Substitutions in a minibinder against ribosomal protein bS16

The target was bS16, a protein of the small subunit of the bacterial ribosome. Its binding site spread over strands and loops, combining positively charged side chains with aromatic and aliphatic surface.

Target sequence: MPVRIRLQRAGRRNRPFYRVVVADSRSPRDGKYIEKIGYYDPIPDPAVIVIDEEKALKWLLIGAEPTDTVRSLLRKVGVWAKFAAIRDAREAERKRRKRQKKLAKAQAQQGGTVEAEQTAQPASDQTVQNTVQENQ

Starting minibinder, 65 residues: DEILKKYKKELKEAKDEDELEYFYLYAIVMLMQNYKKGNLTKEELIRYTKEIKEEYKRVRKEIKQ

Backbone model:
Amino acid sequence: MPVRIRLQRAGRRNRPFYRVVVADSRSPRDGKYIEKIGYYDPIPDPAVIVIDEEKALKWLLIGAEPTDTVRSLLRKVGVWAKFAAIRDAREAERKRRKRQKKLAKAQAQQGGTVEAEQTAQPASDQTVQNTVQENQ
Amino acid sequence: DEILKKYKKELKEAKDEDELEYFYLYAIVMLMQNYKKGNLTKEELIRYTKEIKEEYKRVRKEIKQ
């Protein structure tokens, strides 16, 4: 995975904090980064967590992989739940389209020879439907 | 009072805009937490937040020089 969302140490020895950054996975932890998306300070109780939701979602949807600690921060501020909902909706749509495409391809390949197979199930279902309309 | 003095001091000591931004956000979060714990009145929260914002602006101008 070439891009990560991770913590970068910042501040001074007597006043440390973390930047939450998007960086190339090969870059040193405290080196160059692509974009800062927030801050984290674990020392106060409760901890200080500031995340730019729009930037975080953008990078997550592109495929950036957060560290376990960053994922926990994203959950606490509600960003992970939003990302997961978007990701899951996109995956469900992709699976639906693949299934429809596969079905259409199978129907095209079977088009001239499937009368007997279609009769076994549709006839019983159609009889129930037609009975409802005819009773009217 | 001492809380406000502490946060203003941290803002004045910021070495660049990144550190200044963090100290500002930290102060705002801590003020809200103190208000929720009952350590600040609503009026004090509003006043302290305004003073922190004014100090942030002052220090930001100094850093940009």

All structures and binding effects described here were computed, and none was measured.

In the starting model, the binder's first helix reached R12 and R15 in a target loop, while its second helix supplied most of the interface. Acidic residues early in that second helix paired with target R12, R19 and K36. Its middle lay against target R15, F17, Y39 and D41, and its later turns covered target P44, P46 and V48. Each candidate made one substitution in the working design, meaning the best design up to that point.

1. After E21I, the binder was predicted to bind more loosely than the starting design. Binder E21, on the second helix, had formed a salt bridge with target K36 and both hydrogen-bonded to and rested against target Y39. Isoleucine can make neither polar interaction, which probably explained the loss, although the variant could not be placed reliably on the target.

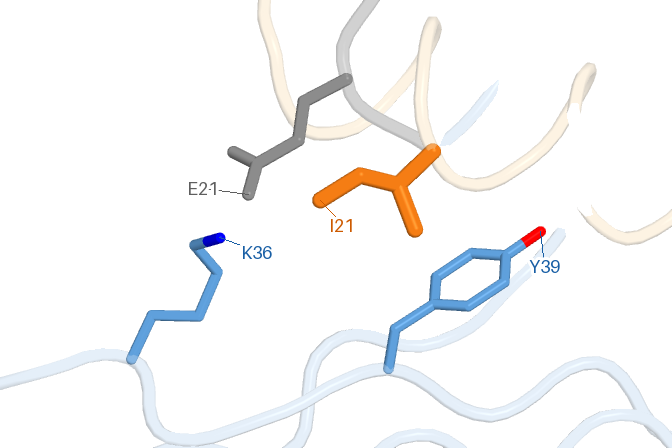
E21I is shown near target K36 and Y39, with the old side chain gray, the new one orange and target residues blue. Only one of the repeated predictions is pictured each time, with dashes for its possible hydrogen bonds; the text goes by what most predictions agree on, which may be fewer bonds.

2. D18E was predicted to be highly favorable for binding. Binder D18, early in the second helix, had salt-bridged target R19 and K36 and hydrogen-bonded to target Y39. Glutamate kept the bridges and traded the hydrogen bond for packing against Y39, while binder L25 gained contact with target V50. The extra methylene may have let the charges pair while the helix settled more comfortably. This candidate became the working design.

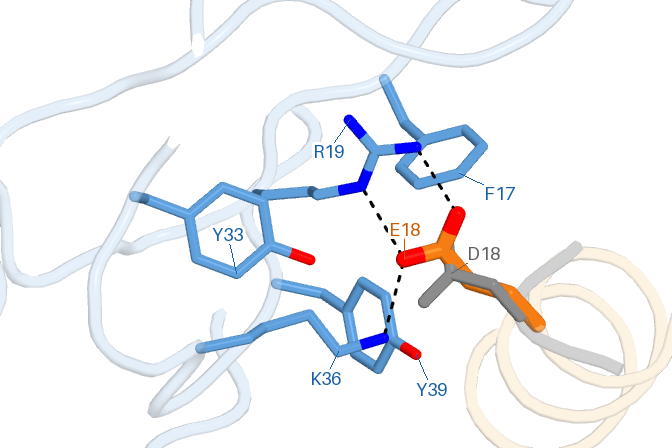
D18E is shown among target F17, R19, Y33, K36 and Y39.

3. Predicted binding after K15W was much weaker. Binder K15, in the loop between the first two helices, had lain against target R12. Tryptophan can stack on arginine, but its bulky ring may not have fitted where flexible lysine did. With no dependable model of the new complex, the cause stayed uncertain.

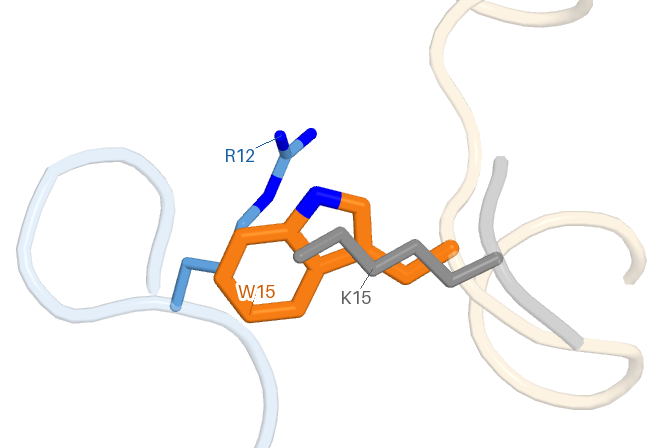
K15W is shown beside target R12.

4. The modelled interaction between the target and the V29P variant suffered greatly. Binder V29 had made a hydrophobic contact with target V48, and the variant had no clear bound arrangement. Proline lacks the backbone amide hydrogen that a helix uses, so it probably distorted the second helix as well as altering that contact.

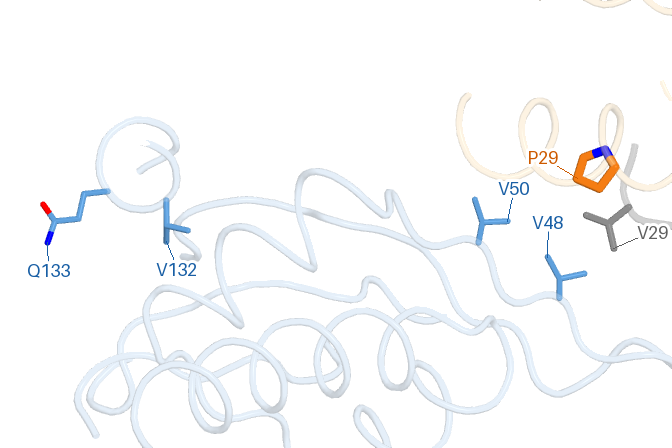
V29P is shown with target V48 and V50.

5. The E18Y variant was predicted to be a much weaker binder than the working design. Tyrosine removed the charge with which binder E18 had paired with target R19 and K36. Its position could not be established, but an aromatic ring apparently did not compensate for those salt bridges, even with target Y39 nearby.

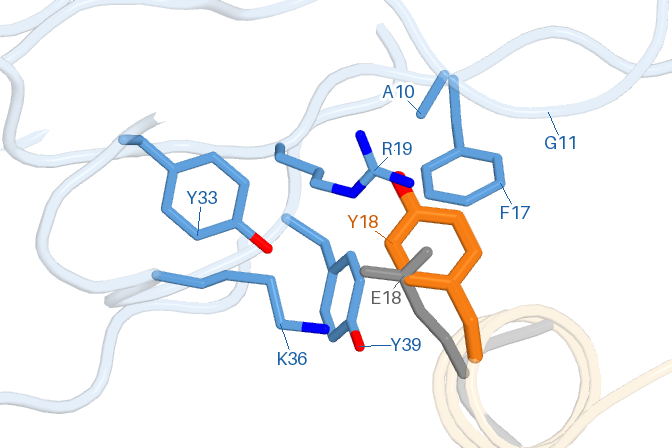
E18Y is overlaid on the earlier design's pose, near target F17, R19, Y33, K36 and Y39.

6. After E18V, the binder was expected to bind far more loosely. Valine is short, uncharged and less suited to a helix than glutamate. No trustworthy bound structure emerged, but the poor showing of both a small and a large neutral residue suggested that losing the pairing with target R19 and K36 mattered more than bulk.

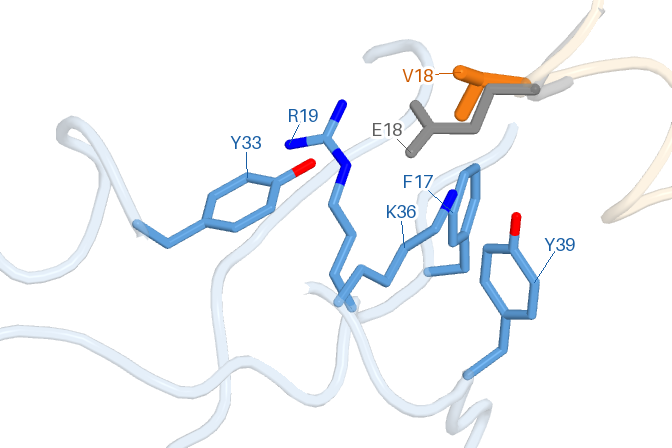
E18V is overlaid on the earlier design's pose, near target F17, R19, Y33, K36 and Y39.

7. F23E was computed to be strongly unfavorable for binding. Binder F23, on the second helix, had leaned against target R15. Glutamate could in principle pair with that arginine, yet the variant found no convincing placement. The arginine may have been better served by a broad aromatic surface, especially as binder E10 already offered it a negative charge.

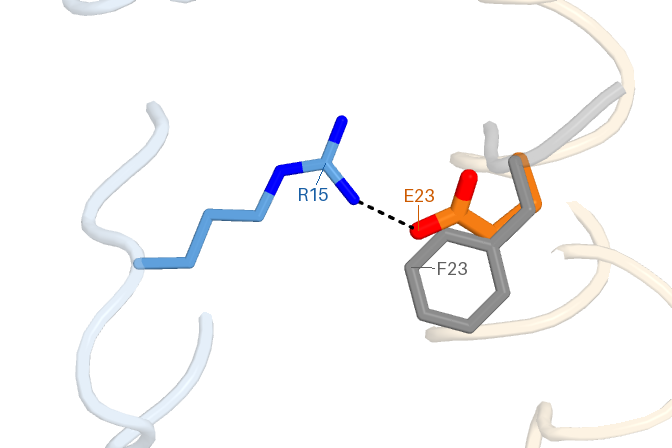
F23E is shown next to target R15.

8. Binding after E18K was predicted to be much weaker. The substitution put a positive charge where binder E18 had bridged target R19 and K36, probably turning attraction into repulsion. The resulting geometry was uncertain, but the outcome agreed with those for tyrosine and valine in pointing to a need for an acid here.

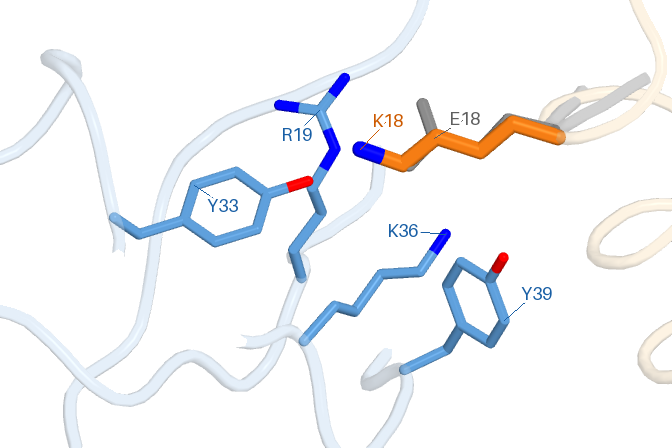
E18K is overlaid on the earlier design's pose, near target R19, Y33, K36 and Y39.

9. The predicted interaction between the target and the Y22F variant benefited greatly. Binder Y22, on the second helix, had sat against target F17 and Y39 and hydrogen-bonded to target D41. Phenylalanine gave up that bond, kept the aromatic contacts and packed against target R15 and D41, while binder M30 gained contact with target V48. A hydroxyl at an interface must repay the cost of shedding water, and removing this one may also have let the ring seat better. The working design now carried D18E+Y22F.

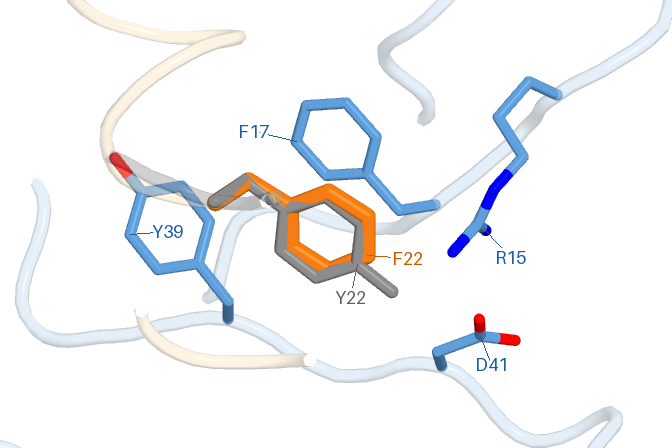
Y22F is shown among target R15, F17, Y39 and D41.

10. The E19Q variant was modelled as a far weaker binder than the new working design. Binder E19, early in the second helix, had formed a salt bridge with target R12. Glutamine has nearly the same shape but no charge, so the charge seemed to be what counted, though the variant's own contacts could not be determined.

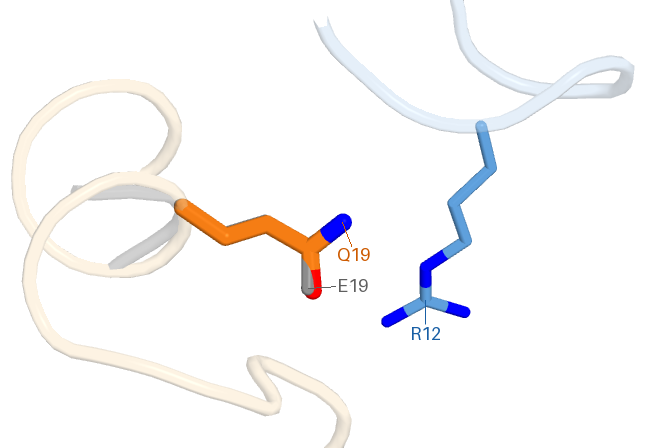
E19Q is overlaid on the earlier design's pose, beside target R12.

11. After M30Q, the binder was predicted to hold the target much more loosely. Binder M30, later in the second helix, had covered target P44 and V48, whereas glutamine retained only the V48 contact. A polar amide was probably a poor replacement for methionine's pliable, nonpolar end on this hydrophobic patch.

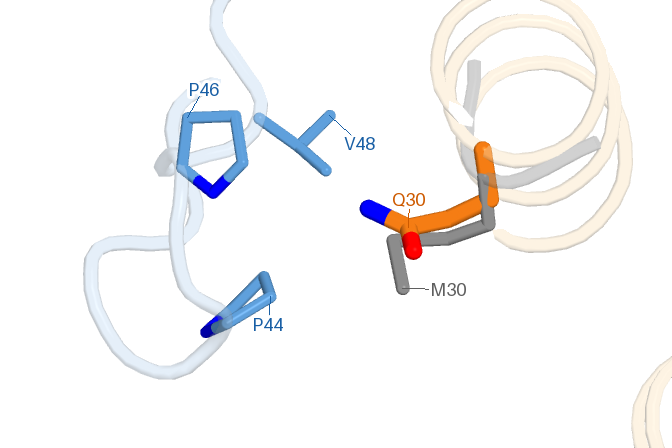
M30Q is shown with target P44, P46 and V48.

12. E21V was predicted to be very unfavorable for binding. Like isoleucine earlier, valine removed the binder carboxylate that had engaged target K36 and Y39, and it left the binding mode unresolved. Both replacements are nonpolar and branch close to the backbone, so lost polar contacts and a less stable helix could each have contributed.

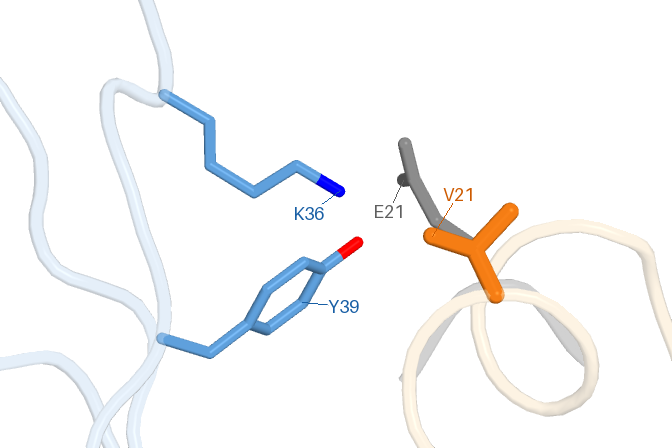
E21V is shown near target K36 and Y39.

13. Computed binding after E10Q was weaker. Binder E10, on the first helix, had made a salt bridge with target R15, but glutamine only grazed that arginine. The neutral amide presumably lacked the electrostatic pull that had kept the two side chains together.

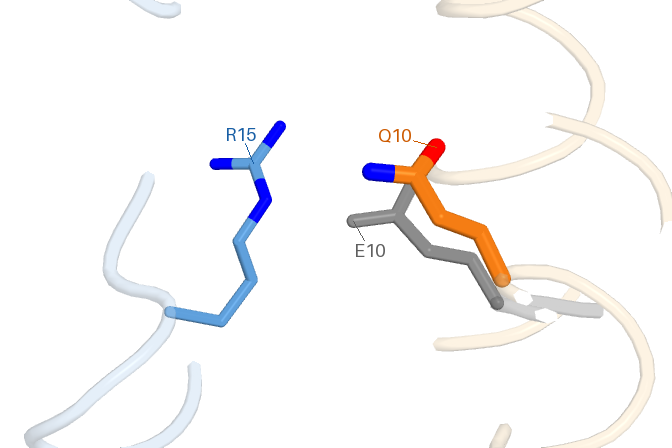
E10Q is shown beside target R15.

14. The interaction between the target and the E19D variant was predicted to suffer badly. Aspartate preserved the charge of binder E19 but shortened its reach toward target R12. No reliable complex was obtained, but together with E19Q the result suggested that this salt bridge needed both the charge and the length of glutamate.

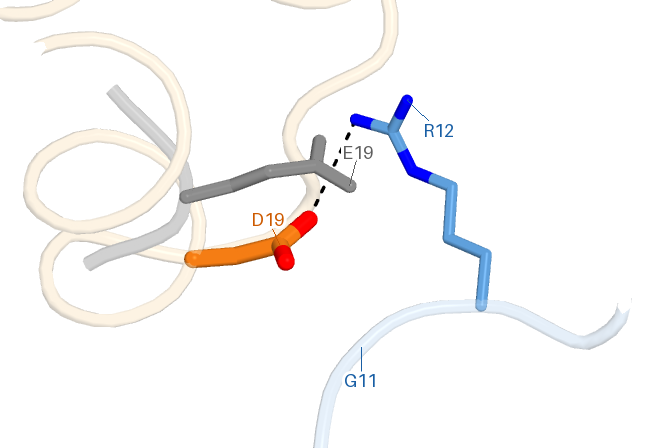
E19D is shown near target G11 and R12.

15. The A14N variant was expected to be a much weaker binder than the working design. Binder A14, in the connecting loop, had made only glancing contact with target R12, and the variant could not be positioned with confidence. The contacts did not explain so large an effect, though a bigger side chain might have disturbed the loop.

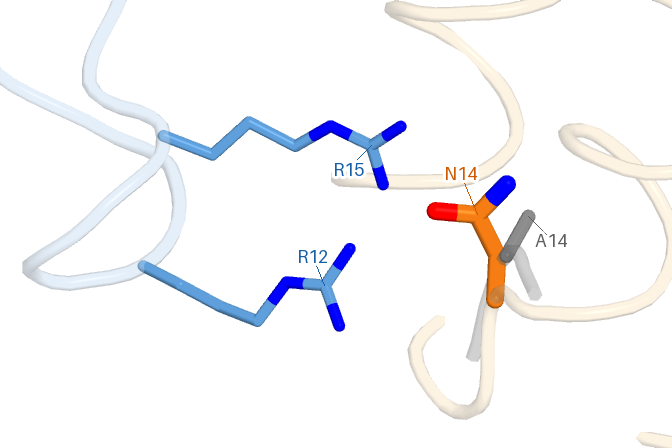
A14N is shown with target R12 and R15.

16. After Y26V, the binder's predicted grip was far looser. Binder Y26, midway along the second helix, had spanned target P44 and V48, while the smaller valine reached only V48. The salt bridge between binder E21 and target K36 also disappeared, suggesting that the large ring had helped to position the wider helix.

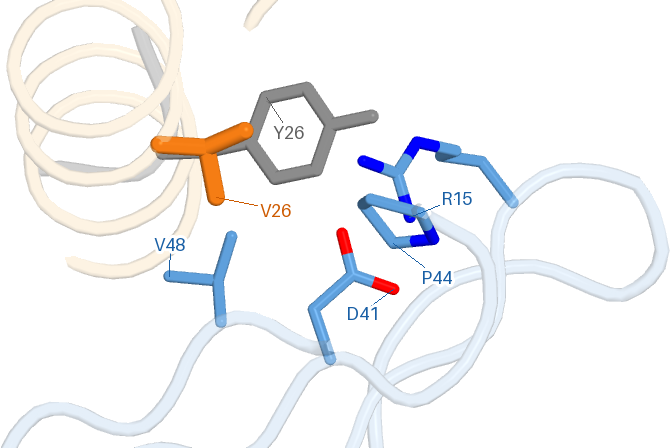
Y26V is shown among target R15, D41, P44 and V48.

17. E10Y was computed to be highly unfavorable for binding. Tyrosine could not reproduce the salt bridge from binder E10 to target R15, and no well-defined bound structure resulted. The penalty exceeded that of E10Q, perhaps because a bulky ring added a problem of fit to the loss of charge.

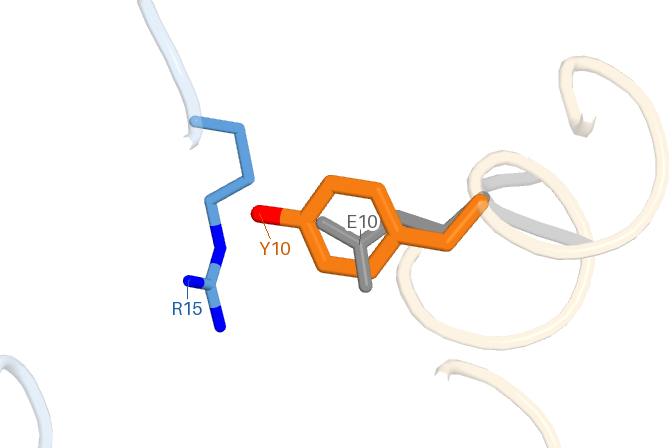
E10Y is shown next to target R15.

The best design overall was D18E+Y22F, which had a confidently modelled interface and was predicted to bind far more strongly than the starting design.

Final sequence: DEILKKYKKELKEAKDEEELEFFYLYAIVMLMQNYKKGNLTKEELIRYTKEIKEEYKRVRKEIKQ

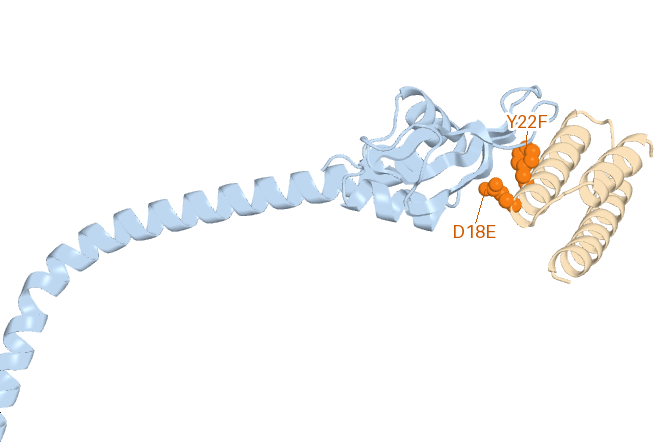
The whole final complex is shown with the target pale blue, the binder pale orange and the side chains changed by D18E+Y22F as orange spheres.

The predictions favored a binder that met the target's basic residues with glutamates: binder E10 for target R15, binder E18 for target R19 and K36, binder E19 for target R12, and binder E21 for target K36 and nearby Y39. Reach appeared to matter alongside charge, since glutamate did much better than aspartate at binder positions 18 and 19.

They also favored a largely nonpolar face along the second helix. Phenylalanine was preferred to tyrosine at binder position 22, against target R15, F17, Y39 and D41, and to glutamate at position 23, against target R15. The large side chains of binder Y26 and M30 covered target P44 and V48, with binder V29 alongside. Binder L25 lay on target Y39 and V50, and binder E13, Q33 and K37 added hydrogen bonds involving backbone atoms, but these positions were never varied.

The changes to avoid, on these predictions, were neutralizing, shortening or reversing the charge of the interface glutamates, making the nonpolar face smaller or more polar, putting proline within the second helix, and enlarging binder loop residues 14 and 15.